The target was 4-hydroxybenzoyl-CoA thioesterase from Flexistipes.

Target sequence: MKYRFKEEIKVRFADLDAYGHVNNATFFTYLETARTNTFLSTFNNLMEKGILLIVVKTECSYLKPITLIDRVFVEFGITSKGKTSFVIDYEINNGKSVTFATASTTMVCLDKNSGKTVKVPGELEEYLFD

Starting antibody Fv, with the heavy chain (HC) and light chain (LC) each numbered sequentially: VH: QVQLVQSGAEVKKPGASVKLSCKASGFTLNNYDISWVRQAPGQGLEWMGEIIPEFDLTNYAQKFQGRVTITADTSTSTAYMELSSLRSEDTAVYYCAREPEKVKVSSGGKSYYYFDSWGQGTLVTVSS VL: DIQMTQSPSSLSASVGDKVTITCHASQGIGDDLAWYQQKPGKAPKPLIYAASILQSGVPSRFSGGGSGADYTLTISSLQPEDFATYYCQQNESQPLTFGQGTKVEIK

The predicted pose of the binder on its target:
Amino acid sequence: MKYRFKEEIKVRFADLDAYGHVNNATFFTYLETARTNTFLSTFNNLMEKGILLIVVKTECSYLKPITLIDRVFVEFGITSKGKTSFVIDYEINNGKSVTFATASTTMVCLDKNSGKTVKVPGELEEYLFD
Amino acid sequence: QVQLVQSGAEVKKPGASVKLSCKASGFTLNNYDISWVRQAPGQGLEWMGEIIPEFDLTNYAQKFQGRVTITADTSTSTAYMELSSLRSEDTAVYYCAREPEKVKVSSGGKSYYYFDSWGQGTLVTVSS
Amino acid sequence: DIQMTQSPSSLSASVGDKVTITCHASQGIGDDLAWYQQKPGKAPKPLIYAASILQSGVPSRFSGGGSGADYTLTISSLQPEDFATYYCQQNESQPLTFGQGTKVEIK
Repeated sequence: MKYRFKEEIKVRFADLDAYGHVNNATFFTYLETARTNTFLSTFNNLMEKGILLIVVKTECSYLKPITLIDRVFVEFGITSKGKTSFVIDYEINNGKSVTFATASTTMVCLDKNSGKTVKVPGELEEYLFD
Repeated sequence: QVQLVQSGAEVKKPGASVKLSCKASGFTLNNYDISWVRQAPGQGLEWMGEIIPEFDLTNYAQKFQGRVTITADTSTSTAYMELSSLRSEDTAVYYCAREPEKVKVSSGGKSYYYFDSWGQGTLVTVSS
Repeated sequence: DIQMTQSPSSLSASVGDKVTITCHASQGIGDDLAWYQQKPGKAPKPLIYAASILQSGVPSRFSGGGSGADYTLTISSLQPEDFATYYCQQNESQPLTFGQGTKVEIK
């Protein structure tokens, strides 16, 4: 399966643990940075309409450590949707043959004022696989 | 075989509560939304609310907000609906129903969300 | 709330007749429309979803059409097992709402 979106992540010295590896918890920040950079205007437009997108589950499988000198890319796409939720799948890699991690995020669409779930808005359906 | 089997008929007095069950078989409960729909004698169908069992998220029709509680136990594949402060107008057959689960990405724009399987119904009679 | 209005409330027909039931939504619902058949003492059964797609196992004499806010269910040649009450239902927004029903009776 080929993901539609790709974002480069700049590894920061502050991301590293004492062994010189990116802290496992920081991988979730890389996922958030990637999806936010790609979807920022869409998320903002939905928020103006009173629709919030919240993370209800995220998971990451750690395959290889990331160091300060690594180039890091997050490849990702919306791979499935339900009535009120959708799933983003990710691969974190070096742009070549090395995969550092795989991940997924499940998001739910809510009405900002009532807190009730709403259908996945049509604006997000345009980002589904071509 | 997909099946929703509901608990048996109930007779209640005004002011009481009732809790109905809906046991799912032949499918994974977490992959579907479960709704409760009621039908008063000689009347049409009325949606009461739903649960998304995977996330324990509920939505209730405003008419029932504050009186209805919908829950699910994924370990027993059972959904529940509790209705409190019963009145005679709550006499009805209560159905559980499921909506189709998440699909892989679709470019067709067709709606796959409808009640594709229903329980057999549970009669609740509220009388003094 | 989106109100769903069916016409007619009831009709009498003979085996072999063409039957058309209409459903009007109080605002646009796209293809977020389903049709159900219900016989006395039984749970509703799905017939059509996405306004026009037949549920698996539903005979081809049933068809659905329409868009926007106006929809039809058509039975091209009525059979004895088709005498029932029919409901439309929208799934565009909550609360989910049903039409009031159309009873199809034997003439």

All structures were predicted, and the effect of each edit was judged from the modelled interface rather than measured.

## Trial 1

The HC was edited from D to G at position 56 (CDR-H2) and from K to R at position 102 (CDR-H3). Predicted binding was essentially unchanged. One edit removed a negative charge and the other kept a positive one, but neither the starting design nor the variant had a reliable placement on the target. The starting design remained the parent.

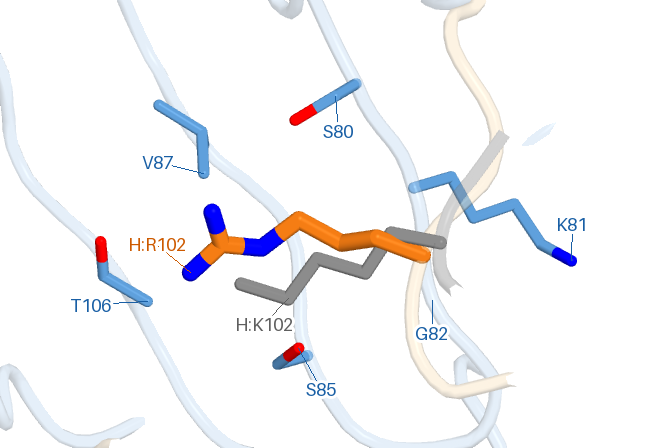
HC K to R at position 102 is shown with target S80, K81, G82, S85, V87 and T106, with the old side chain gray, the new one orange and the target's residues blue. Each close-up shows one of several predicted models, with close polar atoms joined by dashes; the text follows the consensus of the predictions, so the two can differ.

## Trial 2

Two edits fell in HC CDR-H2: F to S at position 55 and L to M at position 57. The modelled interaction got weaker. An aromatic ring gave way to a small polar group, and a branched side chain to a flexible one. With the binding position still uncertain, no contact could explain the decline, and both edits were dropped.

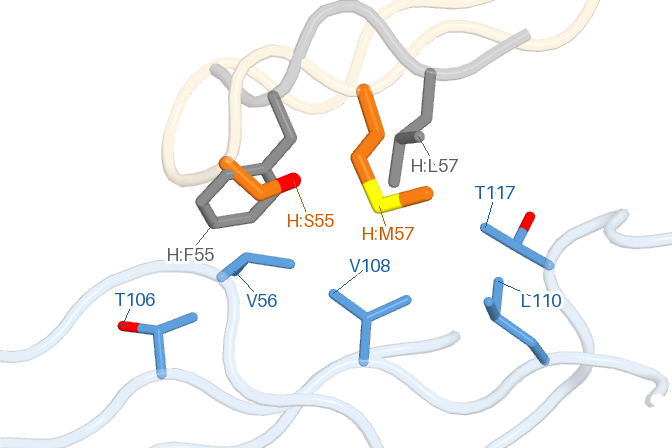
HC F to S at position 55 and L to M at position 57 are shown with target V56, T106, V108, L110 and T117.

## Trial 3

HC I to T at position 52 (CDR-H2) was paired with LC E to L at position 92 (CDR-L3). The predicted effect was negative. The first loop became more polar and the second lost a charge, but no dependable complex emerged to show which mattered. The parent was kept.

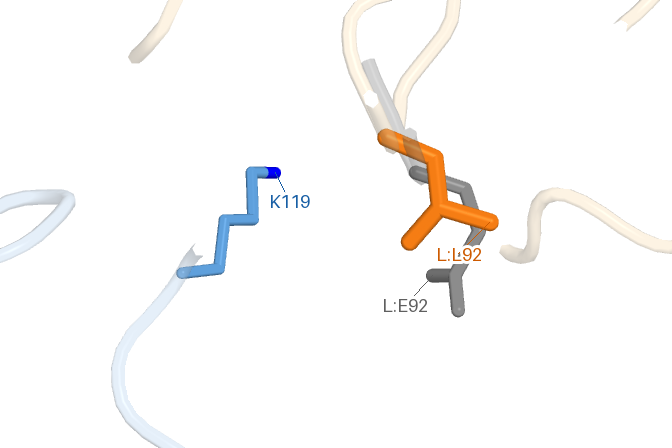
LC E to L at position 92 is shown with target K119.

## Trial 4

The HC received F to Y at position 55 and V to D at position 105 (CDR-H3). The pair was expected to hurt binding. Both edits added polarity to hydrophobic side chains, which can make burial costly, though no trustworthy contacts were available to test that idea. Neither was retained.

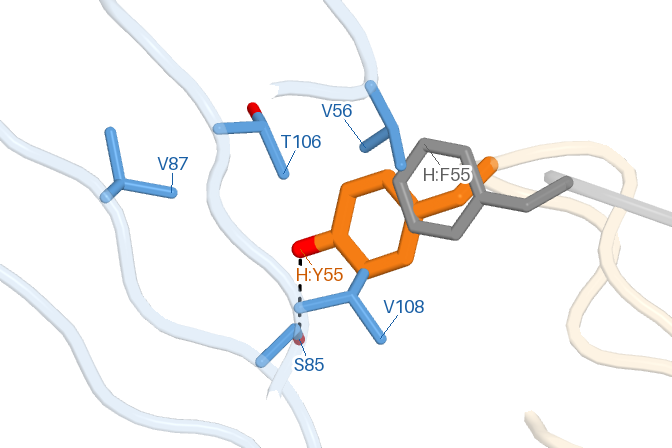
HC F to Y at position 55 is shown with target V56, S85, V87, T106 and V108.

## Trial 5

HC CDR-H2 was changed from L to V at position 57 and from N to D at position 59. Predicted binding was reduced, and the parent stayed. Valine has less reach than leucine, and aspartate lacks asparagine's hydrogen-bond donor. The antibody's placement remained too uncertain to tie the result to either.

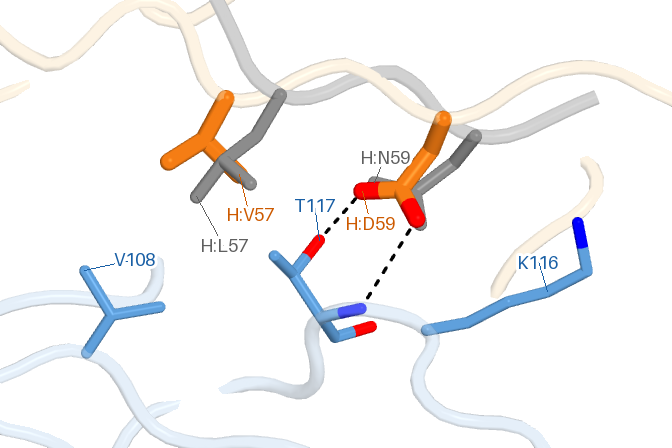
HC L to V at position 57 and N to D at position 59 are shown with target V108, K116 and T117.

## Trial 6

This trial combined HC Y to N at position 113 (CDR-H3) with LC N to S at position 91 (CDR-L3). These edits were predicted to diminish binding and were discarded. Both shortened a side chain capable of hydrogen bonding, but the model again offered no reliable interface to interpret.

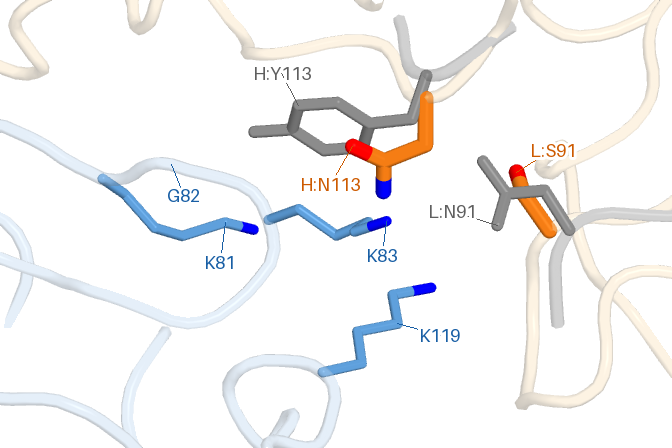
HC Y to N at position 113 and LC N to S at position 91 are shown with target K81, G82, K83 and K119.

## Trial 7

The edits were HC D to Y at position 33 (CDR-H1) and LC E to K at position 92. The modelled interaction weakened. Two acidic groups were removed and a basic one added, making the antibody more positive. Without a settled orientation, an electrostatic cause was only a guess. The parent was retained.

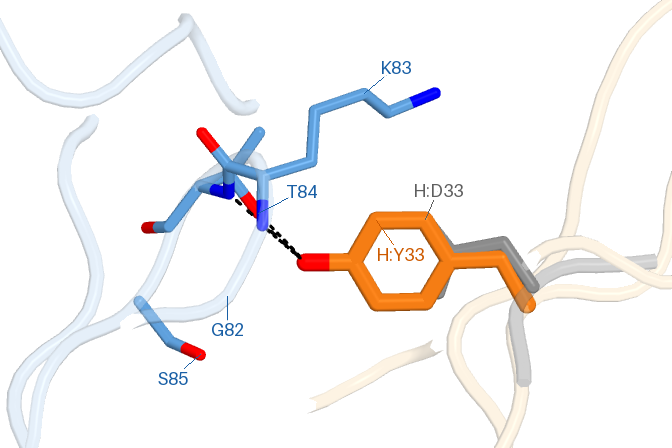
HC D to Y at position 33 is shown with target G82, K83, T84 and S85.

## Trial 8

HC V to S at position 105 came with LC D to Y at position 32 (CDR-L1). The predicted effect was negative, so neither was carried forward. One chain lost hydrophobic surface and the other traded a charge for a ring, but the complex was too poorly defined to explain the result.

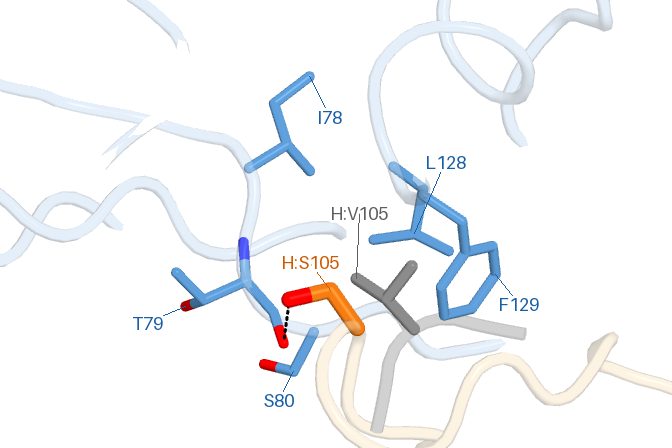
HC V to S at position 105 is shown with target I78, T79, S80, L128 and F129.

## Trial 9

The HC was edited from F to I at position 55 and from E to G at position 101 (CDR-H3). Predicted binding was greatly improved, and this variant became the parent.

The antibody now had a credible placement. HC I55 rested against V56 and T106 on the target's strands, a suitable setting for a compact hydrophobic side chain. HC G101 only grazed target K81 and G82. Glycine may have allowed CDR-H3 to approach closely or adopt a more suitable backbone shape, although this trial could not divide the credit between the edits.

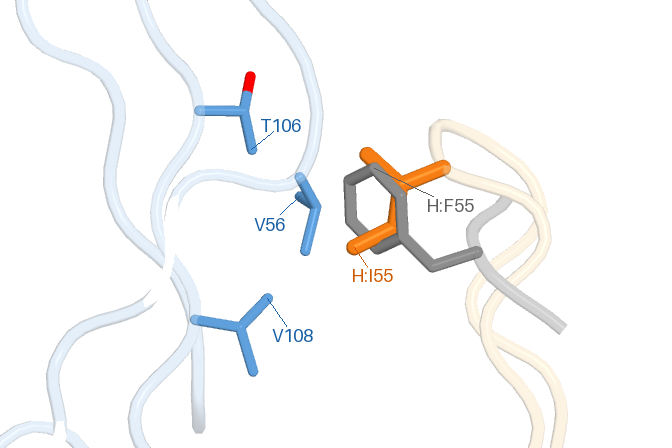
HC F to I at position 55 is shown with target V56, T106 and V108.

## Trial 10

The next HC edits were N to S at position 59 and G to L at position 101. The modelled interaction got much weaker. In the parent, HC N59 hydrogen-bonded to target T117 and HC G101 lay lightly against target K81 and G82. The variant no longer docked convincingly. Serine may have been too short for the hydrogen bond, or leucine too bulky for the CDR-H3 arrangement. Both were rejected.

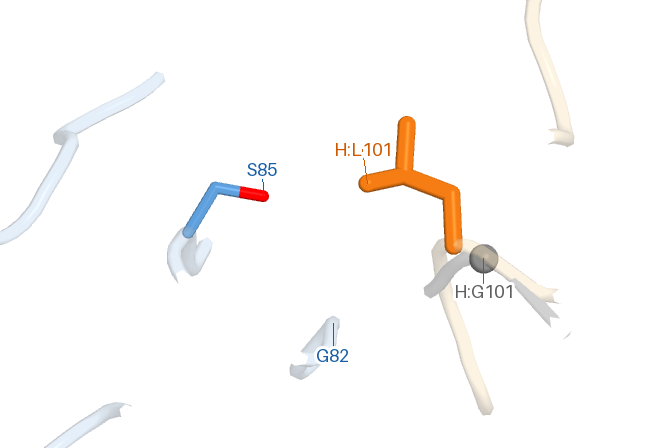
HC G to L at position 101 is shown with target G82 and S85.

## Trial 11

HC L to Y at position 57 was tried with HC S to H at position 106 (CDR-H3). The combination was expected to hurt binding, and the parent was kept.

HC L57 had leaned on target V108. The tyrosine instead lay against target L110 and T117 and hydrogen-bonded to the backbone of target G115, while HC N59 gained a bond to the target T117 backbone. HC H106 lost the serine's faint contact with target T79. The new bonds brought no net benefit, perhaps because hydrophobic contact with target V108 was worth more.

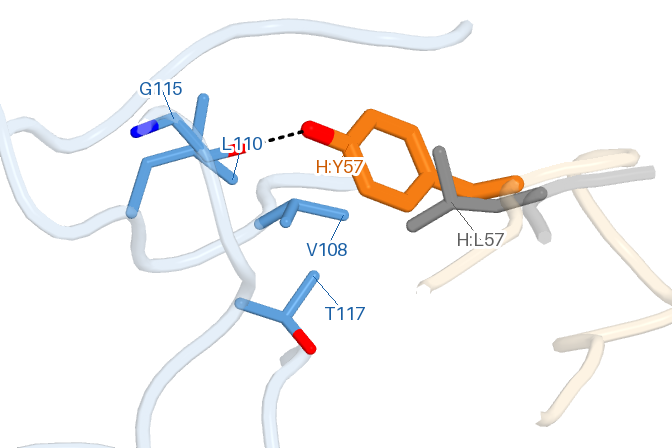
HC L to Y at position 57 is shown with target V108, L110, G115 and T117.

## Trial 12

The HC was changed from P to V at position 53 (CDR-H2) and from K to R at position 102. The pair was predicted to boost binding, and both edits entered the new parent.

HC K102 had lain against target K81, G82 and V87. Arginine kept those contacts, extended to target S80 and F86, and hydrogen-bonded to S80, plausibly helped by its broad, donor-rich guanidinium group. LC Q94 gained a hydrogen bond to the target T117 backbone, while HC I55 lost contact with target T106. Neither residue at HC position 53 touched the target consistently, but an effect on loop shape remained possible. The same arginine edit had accompanied no gain in trial 1, suggesting that any benefit depended on the surrounding sequence.

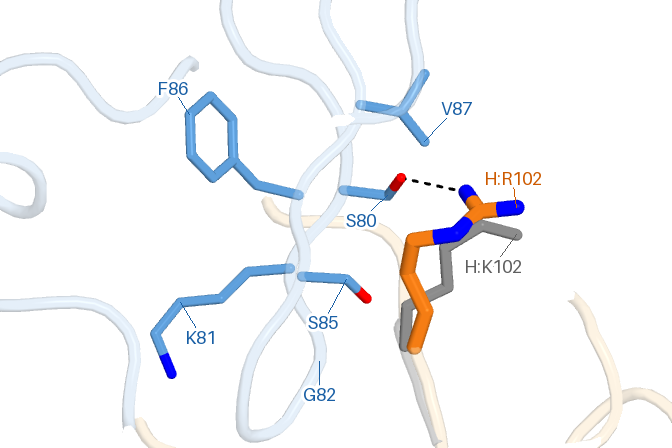
HC K to R at position 102 is shown with target S80, K81, G82, S85, F86 and V87.

## Trial 13

HC R to S at position 102 was combined with LC L to W at position 96 (CDR-L3). Predicted binding was sharply reduced, and both edits were dropped.

Serine lost the arginine's hydrogen bond and broad contact, only brushing target K81, G82 and S85. LC L96 had scarcely reached target K83, whereas tryptophan pressed against K83 and T84. Elsewhere, HC I55 shifted from target V56 to T106, HC L57 left target V108, and the salt bridge from HC E50 to target K83 disappeared. Added contacts from LC N91 to target K83 and LC D32 to target K119 did not compensate. Either the missing arginine or crowding by tryptophan could have disturbed the fit.

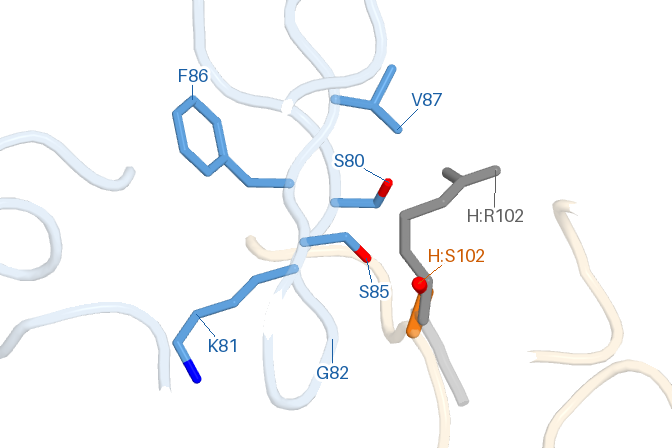
HC R to S at position 102 is shown with target S80, K81, G82, S85, F86 and V87.

## Trial 14

The HC edits were N to H at position 59 and K to S at position 104 (CDR-H3). The predicted effect was strongly negative, leaving the parent in place.

Histidine preserved the asparagine's hydrogen bond and contact with target T117, and serine, like lysine, only skimmed target T79 and S80. However, HC L57 lost contact with target T117 and LC Q94 lost its bond to that residue's backbone. The ring may have displaced these neighbours, but the contacts did not fully explain so large a decline.

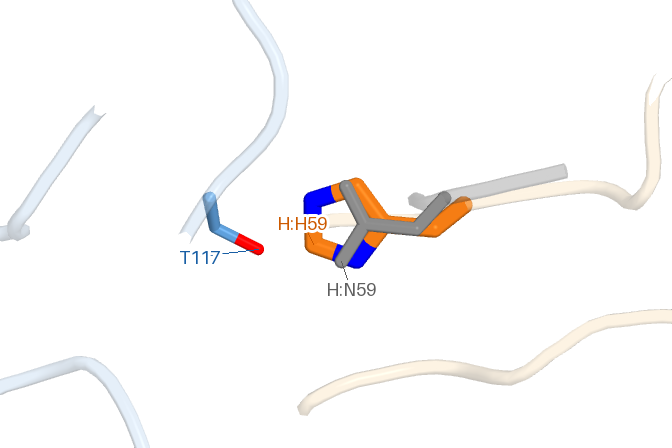
HC N to H at position 59 is shown with target T117.

## Trial 15

Two HC positions returned to their starting residues: I to F at position 55 and R to K at position 102. The modelled interaction became far weaker, and the variant was set aside.

Phenylalanine touched more of the target than isoleucine, adding S85, T106 and V108 to V56. Lysine lost the hydrogen bond to target S80 and the contacts with S80 and F86. HC I52 gained contact with target T117, but HC L57 and N59 no longer nestled against it, and LC Q94 lost its backbone bond there. The larger ring may have shifted CDR-H2, compounding the loss of arginine. The antibody still docked, so HC I55 was not essential for a defined placement in this background.

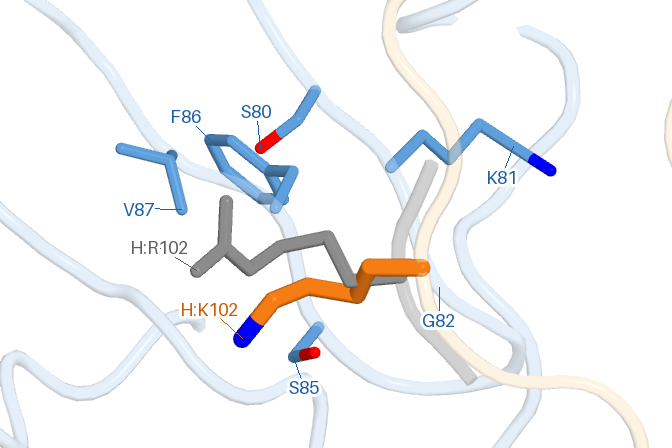
HC R to K at position 102 is shown with target S80, K81, G82, S85, F86 and V87.

## Trial 16

The HC was edited from L to P at position 57 and from G to D at position 101. These edits were predicted to diminish binding greatly and were not kept.

HC L57 had contacted target V108 and T117, and HC G101 had grazed target K81 and G82, but the variant had no reliable placement. Proline could have distorted CDR-H2. Designs with E, L or D at HC position 101 had all lacked a defined complex, suggesting a need for glycine, although that position was never edited alone.

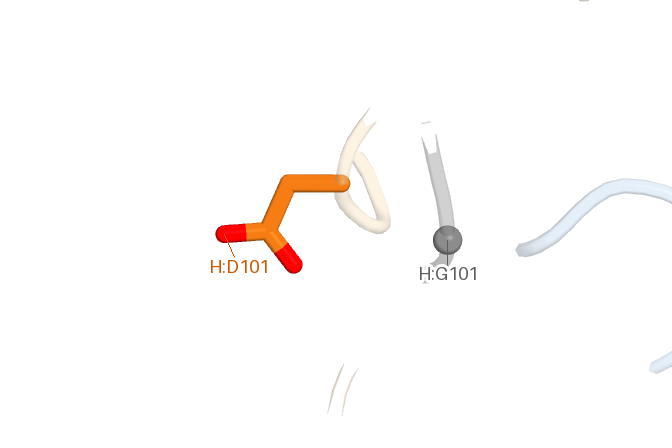
HC G to D at position 101 is shown, with no target residue close enough to be drawn.

## The final design and the target's preferences

The best design came from trial 12: VH: QVQLVQSGAEVKKPGASVKLSCKASGFTLNNYDISWVRQAPGQGLEWMGEIIVEIDLTNYAQKFQGRVTITADTSTSTAYMELSSLRSEDTAVYYCAREPGRVKVSSGGKSYYYFDSWGQGTLVTVSS VL: DIQMTQSPSSLSASVGDKVTITCHASQGIGDDLAWYQQKPGKAPKPLIYAASILQSGVPSRFSGGGSGADYTLTISSLQPEDFATYYCQQNESQPLTFGQGTKVEIK

It carried four HC edits: P to V at position 53, F to I at position 55, E to G at position 101 and K to R at position 102. Predicted binding was greatly improved over the start, and the modelled interface was moderately confident.

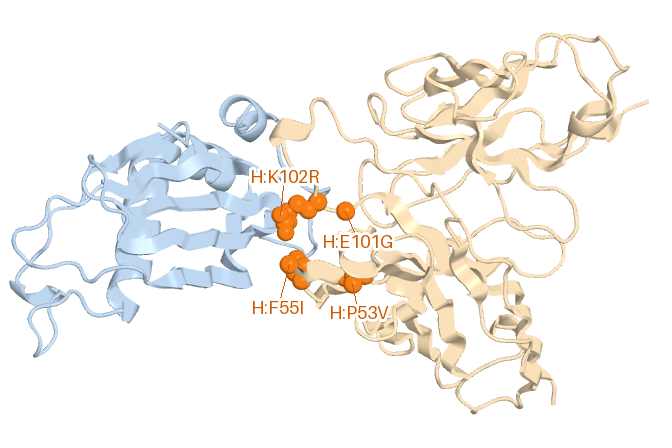
The whole final complex is shown with the target pale blue, the binder pale orange and the side chains that differ from the start as orange spheres.

The predictions favored a CDR-H3 running closely along the target's strand at T79 to K81. HC V103 and V105 made backbone-to-backbone hydrogen bonds with target K81 and T79, respectively, and the HC V105 side chain met a patch including target L128 and F129. The preferred combination had glycine at HC position 101 and arginine at 102, reaching target S80, F86 and V87.

The target's loop lysines were matched by acidic and polar partners. Target K83 formed salt bridges with HC E50 and E99 and a hydrogen bond with LC N91, while HC Y113 lay against target G82 and K83 and bonded to their backbone. Target K119 paired with LC D32.

In CDR-H2, the predictions favored aliphatic side chains, with HC I55 on target V56 and HC L57 on target V108 and T117. Target T117 also took hydrogen bonds from the amides of HC N59 and LC Q94.

Because edits came in pairs, individual preferences remain inferences. The predictions argued against a side chain at HC position 101, a shorter one at HC position 102, and rings at HC positions 55, 57 and 59 or LC position 96. Added contacts were not favored when they came with losses around target K83, V108 or T117.